Scientist: An aspartate stands out in this site, a charge among hydrophobic side chains. It belongs to our target, a RelE/ParE family type II toxin from Jiella: MSRLHFTPAADRDLAAIYIYSYARFGQAQADRYVTEIVRRCEAVASGRLPSRDASRYRKGLRSHRTGSHIVFHLDSGRGELLVVRILHSRMRLDDHL

The starting antibody Fv, numbered sequentially along each chain, is: VH: QVQLQESGAEVMKPGASVKISCKATGYSFTSDDIEWMKQRPGGGLEYIGEIELDDGETYYNEKFKGKATFTADTSSNTAYMQLSSLTSEDSAVYYCARLESNGTYWGQGTTLTVSS VL: DIELTQSPATLSVTPGDSVSLSCRASQSRGIFVHWYQQKSHEPPRLLIKYLFILQSGIPSRFSGSGSGTDFTLSINSVETEDFGMYFCGQSKEDPSTFGGGTKLEIK

Folding the sequences together gives this model.
């Protein structure tokens, strides 16, 4: 059974996304958006959604997009997915990875 | 194969101070953060705060500021929590915890008893 | 601080029953609710993170649901190893806070 884990940095990224989305779009939209981010992570972990190679930033790194954010993750080597960062697509990714 | 070993149980008198240790062994791939938690008998958990082992950066739950003080010894990979001015309200099991890629690892817990 | 109220305080069941444990927050928590299991003389064990994400090694008979202020941990066909304490926790606002727990015990 595929499992999903989050680093402390990824937890902070998700919280920050919620705070920003709440302030700009209200509670209902913020709830839907962060829920979709996590659901797509789970879909990647289970093999139902593909991911892209992101190894140019870090060996073994993969990514997928949800909305305006790119989720970066690693295979933990035990059939589990570790979310490392959740970054806005317009960020300078080299500075954050 | 990350392990967290806490110091042994303590029996203390009111007004004293105690220092609980949490030694991390094994290799970590994800973070050096050590979280501290309090659990009183029959009660739920309380988050106390956290410390990063590599640079000593701390965060405290406001409820525990002045009560708890975190330090770290990076050479021995050990976090410490000092509890000051002990009262019976401080009697609890104290856990340290660390997130790894394959789950969260908890220390075995340190039972603190503050009694007259 | 955000209050989490768990109910019932104790739930007595026979192995094979399906159960639901309730957690109600004083303010909306969205996805930022987590569930823990604790057996006697053991540290807590994270079961579910971010409302519905089942953690490694946790049987699929566990599931989480809810929205707004109302959250539920469901256990389909309780097994003998499932008896113990269950806590919900929230991480939307600092400090993280926890419910008082529900004891799941054999009838």
């Amino acid at each position: 059974m595929s499992r999903l884990h989050f680093t402390p940095a990824a937890d902070r990224d998700l919280a920050a996304i919620y705070i920003y989305s709440y302030a700009r779009f209200g509670q209902a939209q913020a709830d839907r958006y962060v829920t979709e981010i996590v659901r797509r992570c789970e879909a990647v972990a289970s093999g139902r959604l593909p991911s892209r190679d992101a190894s140019r930033y870090r060996k073994g790194l993969r990514s997928h997009r949800t909305g305006s954010h790119i989720v970066f993750h690693l295979d933990s080597g035990r059939g589990e997915l570790l979310v490392v960062r959740i970054l806005h697509s317009r960020m300078r990714l080299d500075d954050h990875l | 194969q990350v392990q967290l070993q806490e110091s042994g149980a303590e029996v203390m008198k009111p007004g004293a101070s105690v220092k609980i240790s949490c030694k991390a062994t094994g290799y970590s791939f994800t973070s050096d953060d050590i979280e501290w938690m309090k659990q009183r008998p029959g009660g739920g958990l309380e988050y106390i705060g956290e410390i990063e082992l590599d640079d000593g950066e701390t965060y405290y739950n406001e409820k525990f500021k002045g009560k708890a003080t975190f330090t770290a010894d990076t050479s021995s990979n050990t976090a410490y929590m000092q509890l000051s001015s002990l009262t019976s309200e401080d009697s609890a099991v104290y856990y340290c915890a660390r997130l790894e890629s394959n789950g969260t690892y908890w220390g075995q817990g340190t039972t603190l008893t503050v009694s007259s | 601080d955000i209050e989490l109220t768990q109910s019932p305080a104790t739930l007595s069941v026979t192995p094979g029953d399906s159960v639901s444990l309730s957690c109600r927050a004083s303010q909306s928590r969205g996805i930022f609710v987590h569930w823990y299991q604790q057996k006697s003389h053991e540290p807590p064990r994270l079961l579910i993170k971010y409302l519905f994400i089942l953690q490694s090694g946790i049987p699929s008979r566990f599931s989480g649901s809810g929205s707004g202020t109302d959250f539920t941990l469901s256990i389909n066909s309780v097994e003998t190893e499932d008896f113990g304490m269950y806590f919900c926790g929230q991480s939307k606002e600092d400090p993280s806070t926890f419910g008082g727990g529900t004891k799941l015990e054999i009838k």

Colleague: That is target Asp11, which meets light Lys49 and Tyr50. All structures and binding outcomes here are computed, not measured.

Scientist: In the first trial, how is binding affected by light tyrosine 50 to tryptophan?

Colleague: Negatively, the prediction says. Tyr50 packs against target Phe6 and Leu14 and hydrogen-bonds to Asp11. Tryptophan, bulkier and lacking the hydroxyl, probably fits poorly; it yields no reliable pose.

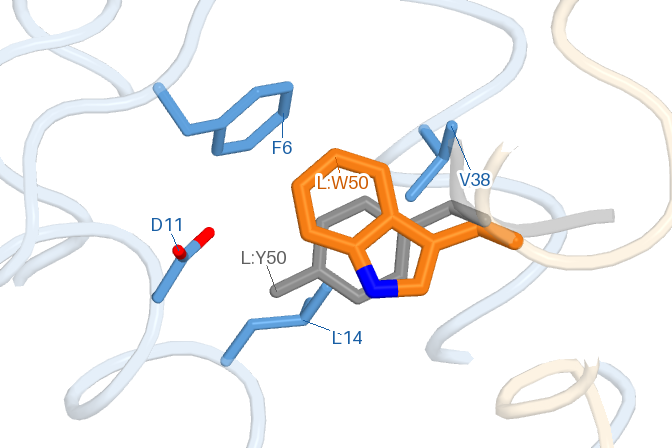
Light tyrosine 50 to tryptophan near target Phe6, Asp11 and Leu14, with the old side chain gray, the new orange and target residues blue. Only one of the repeated predictions is pictured each time, with dashes for its possible hydrogen bonds; the text follows the consensus of the predictions, so the two can differ.

Scientist: In what direction, if any, would light serine 56 to arginine move binding?

Colleague: Predicted binding stays about level. Serine hydrogen-bonds to target His5 and Glu80, whereas arginine forms a salt bridge with Glu80 alone, apparently an even trade. We keep the starting design.

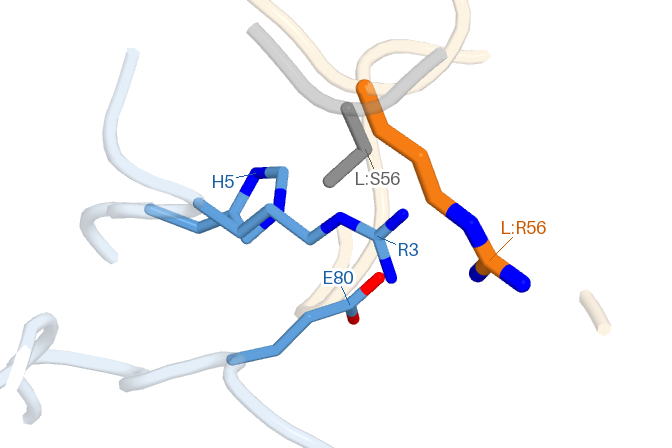
Light serine 56 to arginine near target Arg3, His5 and Glu80.

Scientist: Do heavy serine 31 to tryptophan and heavy glutamate 100 to asparagine bring about stronger binding?

Colleague: Yes, stronger binding is predicted. Ser31 only grazes target Pro8, while tryptophan rests on Leu82. Glu100 has no steady partner, while asparagine packs against target His5 and hydrogen-bonds to the Phe6 backbone. Despite some lost light-chain contacts, the pair becomes the running best.

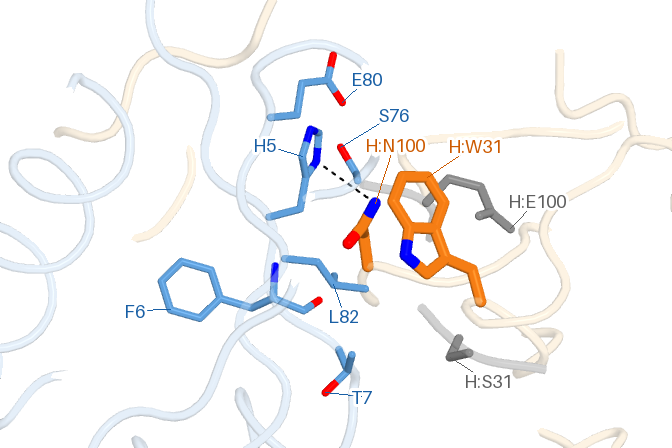
Heavy serine 31 to tryptophan and glutamate 100 to asparagine near target His5, Phe6 and Leu82, with the old binder laid onto the new pose.

Scientist: Might light serine 28 to proline with light phenylalanine 32 to proline make this a weaker binder?

Colleague: Yes, far weaker in the model, with no dependable pose. Ser28 now only skims the target, but Phe32 covers target Leu14, Ala15 and Tyr18. Losing that ring could matter, as could prolines distorting the loop.

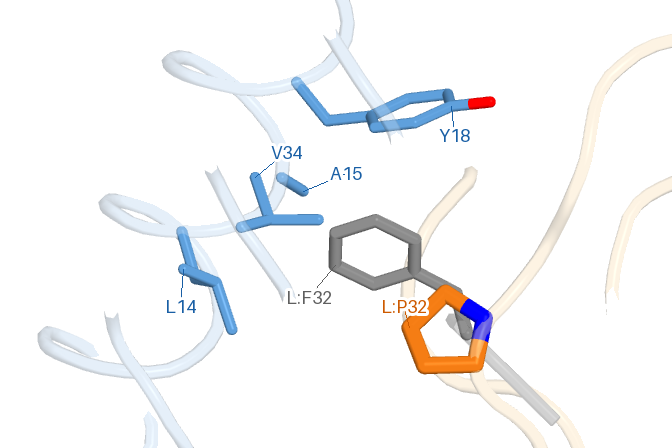
Light phenylalanine 32 to proline, laid onto the earlier pose, near target Leu14, Ala15 and Tyr18.

Scientist: Is light glycine 30 to glutamine with light glutamine 55 to glutamate a gain-of-affinity pair?

Colleague: No, it sharply reduces predicted affinity and leaves the pose uncertain. Gly30 only brushes target Tyr18 and Asp31, and Gln55 target Leu4 and His5, so the contacts don't explain this.

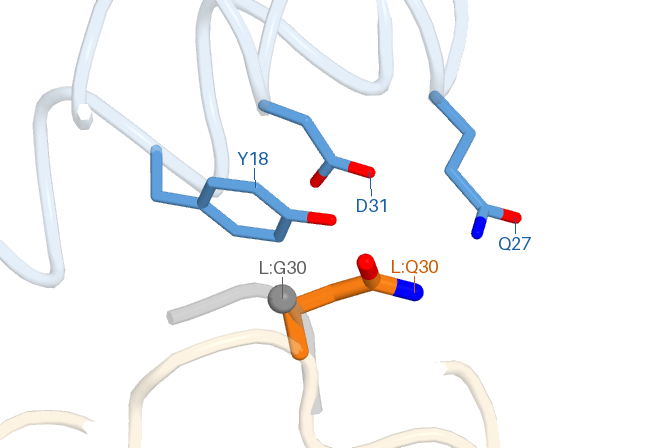
Light glycine 30 to glutamine near target Tyr18, Gln27 and Asp31.

Scientist: How is binding affected by light tyrosine 50 to phenylalanine plus light phenylalanine 52 to leucine?

Colleague: Very negatively, by prediction, and no convincing complex emerges. The first replacement removes the hydroxyl that bonds to target Asp11; the second removes a ring lying on target Thr35, Val38 and Arg39. Either could be responsible.

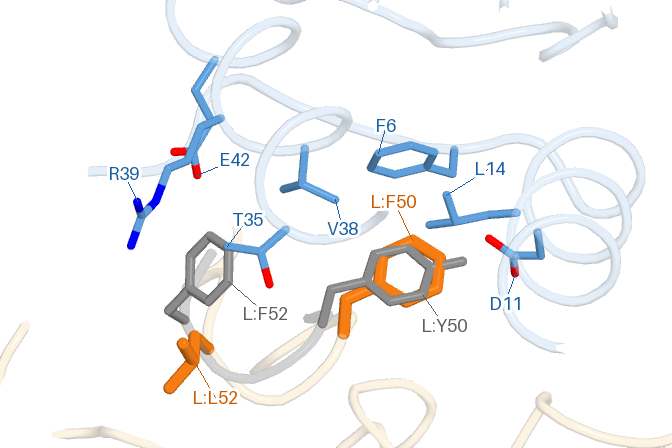
Light tyrosine 50 to phenylalanine and phenylalanine 52 to leucine near target Phe6, Asp11, Val38 and Arg39.

Scientist: Which way would light phenylalanine 52 to serine with light glutamine 55 to glutamate move binding?

Colleague: Steeply downward in the prediction, without a trustworthy pose. Serine is probably too small to cover target Val38 and its neighbors, but Glu55 features in an earlier setback too, so the blame is unclear.

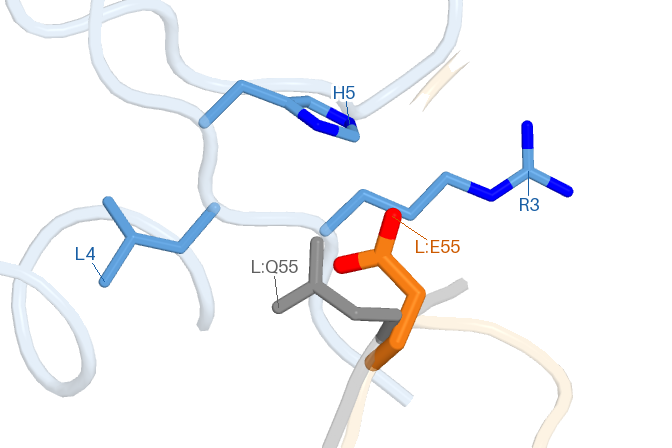
Light glutamine 55 to glutamate near target Arg3, Leu4 and His5.

Scientist: Does heavy asparagine 100 to serine bring about stronger binding than the running best has?

Colleague: No, predicted binding roughly matches it. Serine loses the hydrogen bond to the target Phe6 backbone and hardly reaches His5, while heavy Leu99 gains packing on target Pro8. That bond seems dispensable, though Asn100 stays.

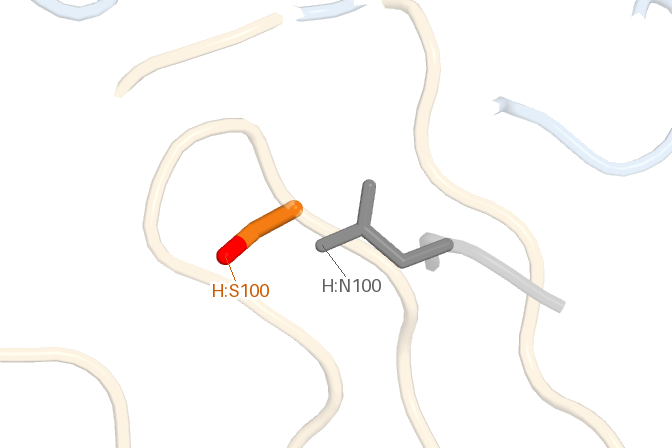
Heavy asparagine 100 to serine, with the old binder laid onto the new pose and no target residue near enough to draw.

Scientist: I wonder whether light phenylalanine 32 to serine plus light phenylalanine 52 to tyrosine weakens the binder.

Colleague: Yes, it is predicted to be much weaker, with no settled pose. The ring against target Leu14, Ala15 and Tyr18 goes, and the ring against Val38 gains a hydroxyl. This trial can't separate those effects.

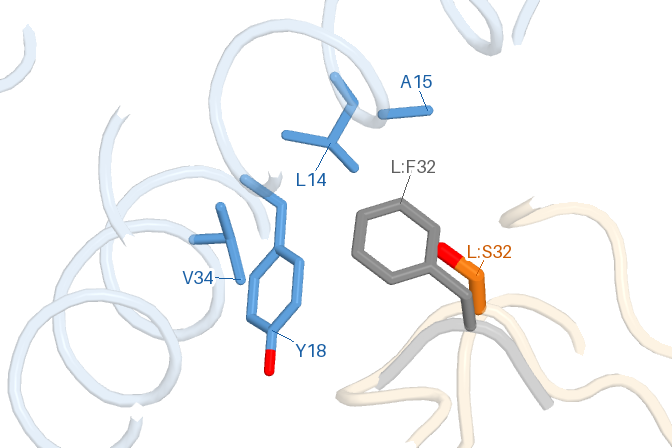
Light phenylalanine 32 to serine, laid onto the earlier pose, near target Leu14, Ala15 and Tyr18.

Scientist: Is light glycine 30 to arginine with light tyrosine 50 to methionine a gain in affinity?

Colleague: No, computed affinity falls greatly, and the model can't place the binder reliably. Methionine cannot mimic tyrosine's ring and hydroxyl at target Phe6 and Asp11, and arginine may crowd the spot glycine occupies.

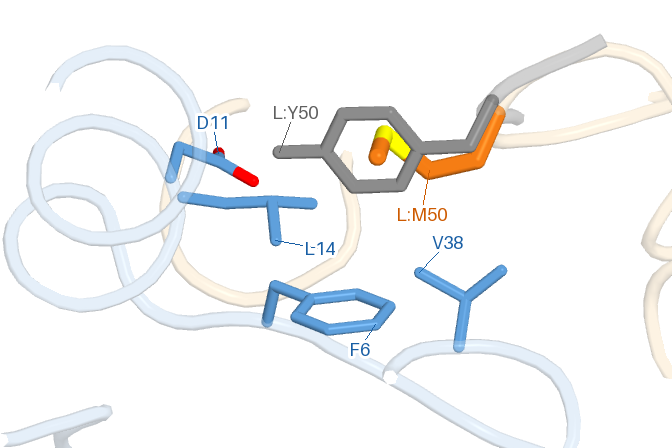
Light tyrosine 50 to methionine, laid onto the earlier pose, near target Phe6, Asp11 and Leu14.

Scientist: How is binding affected by light phenylalanine 32 to threonine alone?

Colleague: Very negatively, according to the model, which finds no credible pose. Here the position is isolated. Target Leu14, Ala15 and Tyr18 seem to need a broad hydrophobic partner, which also fits the proline and serine results.

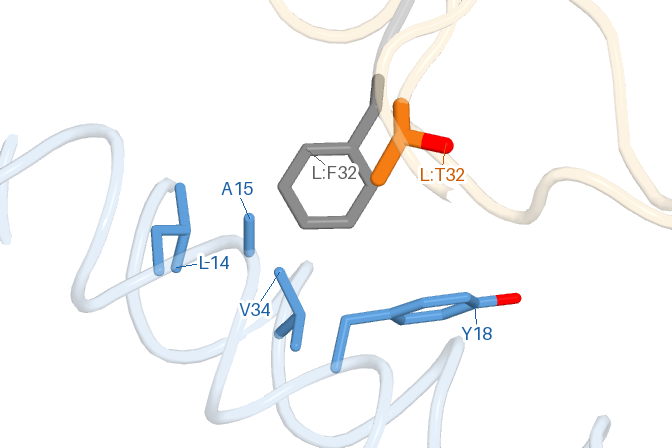
Light phenylalanine 32 to threonine near target Leu14, Ala15, Tyr18 and Val34.

Scientist: In what direction would heavy tryptophan 31 to aspartate move binding?

Colleague: It is expected to stay about where it is. Packing on target Leu82 gives way to faint contact with Thr7 and Pro8. Meanwhile heavy Phe29 reaches target Leu74 and heavy Ser101 gains a backbone hydrogen bond with target His5, perhaps compensating. The running best keeps Trp31.

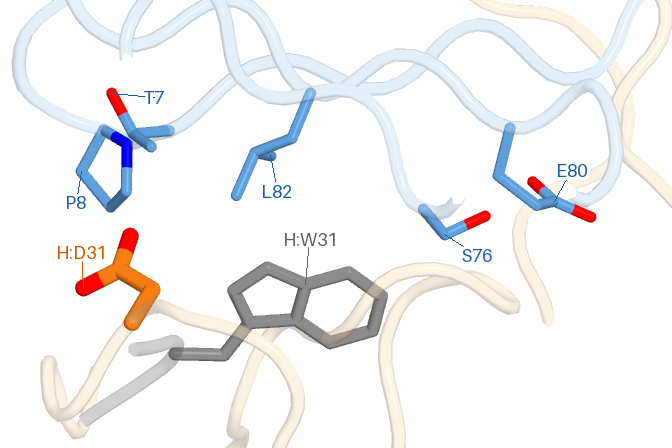
Heavy tryptophan 31 to aspartate near target Thr7, Pro8 and Leu82.

Scientist: Do heavy glutamate 50 to leucine and light phenylalanine 52 to tyrosine strengthen binding?

Colleague: No, predicted binding weakens greatly, and the pose is unresolved. Leucine cannot keep glutamate's salt bridge with target Arg12, and the added hydroxyl may sit badly near target Val38. Neither is tested alone.

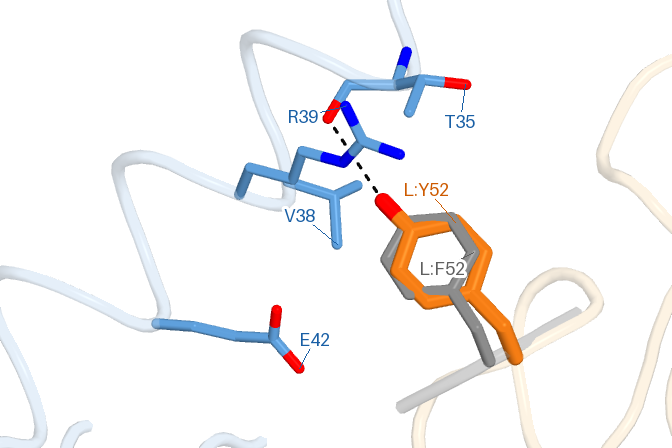
Light phenylalanine 52 to tyrosine near target Thr35, Val38, Arg39 and Glu42.

Scientist: Could you tell me whether light isoleucine 31 to leucine with light lysine 92 to leucine makes a weaker binder?

Colleague: Not weaker; far stronger, in fact, as modelled. Leu31 keeps isoleucine's contacts with target Val34 and Val38 and adds Thr35. Lys92 packs only against target Tyr18, whereas leucine also covers Ala15 and Ile19. Fuller nonpolar coverage of both helices probably explains the gain, and the pair enters the running best.

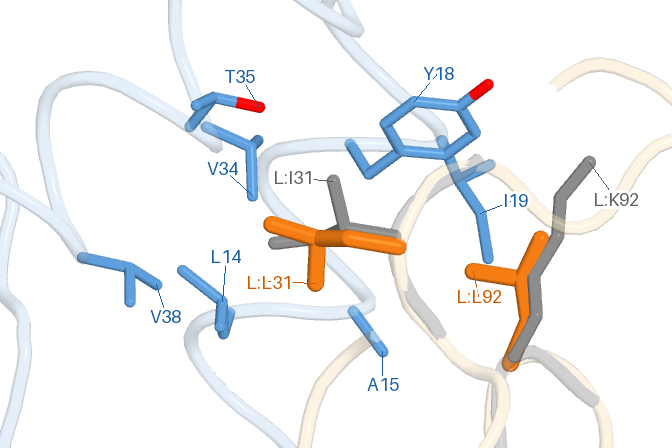
Light isoleucine 31 to leucine and lysine 92 to leucine near target Ala15, Tyr18, Ile19, Val34, Thr35 and Val38.

Scientist: Is heavy aspartate 33 to tyrosine a gain-of-affinity replacement?

Colleague: Yes, predicted affinity improves, so it is kept. Aspartate touches target Pro8; tyrosine spans Thr7 and Pro8, and aromatic rings stack well on proline. Heavy Trp31 also gains contact with target Arg58 and Leu74, and heavy Glu50 with Pro8.

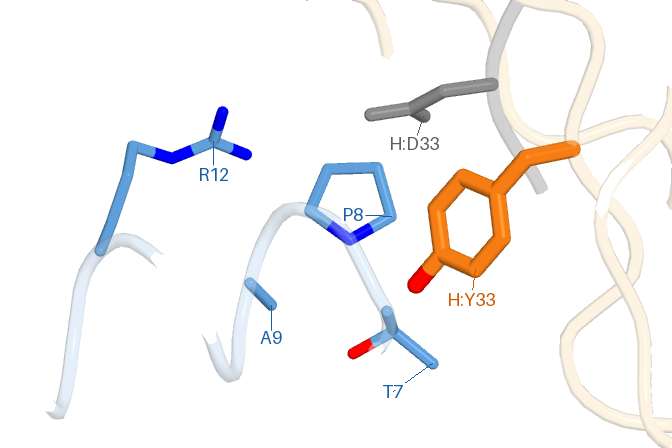
Heavy aspartate 33 to tyrosine near target Thr7, Pro8, Ala9 and Arg12.

Scientist: Which design is best overall?

Colleague: That one, with heavy Trp31, Tyr33 and Asn100 and light Leu31 and Leu92. It has a confidently modelled interface and is predicted to bind far better than the start: VH: QVQLQESGAEVMKPGASVKISCKATGYSFTWDYIEWMKQRPGGGLEYIGEIELDDGETYYNEKFKGKATFTADTSSNTAYMQLSSLTSEDSAVYYCARLNSNGTYWGQGTTLTVSS VL: DIELTQSPATLSVTPGDSVSLSCRASQSRGLFVHWYQQKSHEPPRLLIKYLFILQSGIPSRFSGSGSGTDFTLSINSVETEDFGMYFCGQSLEDPSTFGGGTKLEIK

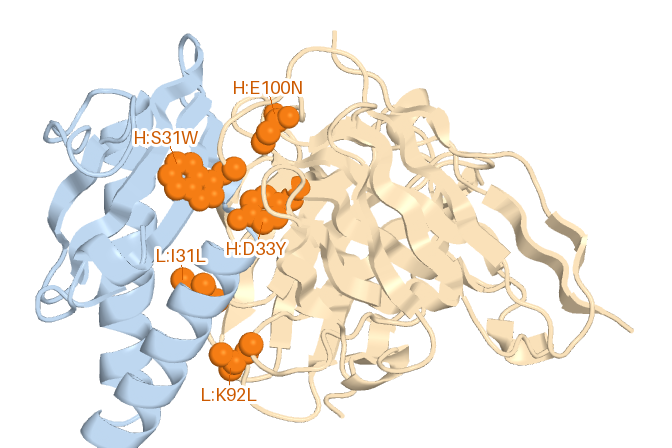
The final complex, with the target pale blue, the binder pale orange and side chains differing from the start as orange spheres.

Scientist: What does this target want from a binder?

Colleague: The predictions favor hydrophobic cover for its helices: light Phe32 and Leu92 around target Ala15 and Tyr18, and light Leu31 and Phe52 around target Val38. They favor an aromatic at heavy 33 against target Pro8. The leading designs also keep light Tyr50 and Lys49 at target Asp11, and heavy Glu50 at target Arg12. Light 56 and heavy 31 and 100 tolerate the alternatives tried.

The predictions argue against shrinking light Phe32 or swapping light Tyr50 for tryptophan. Changes to light Gly30, Phe52 and Gln55 or heavy Glu50 also look risky, though that evidence comes only from paired replacements.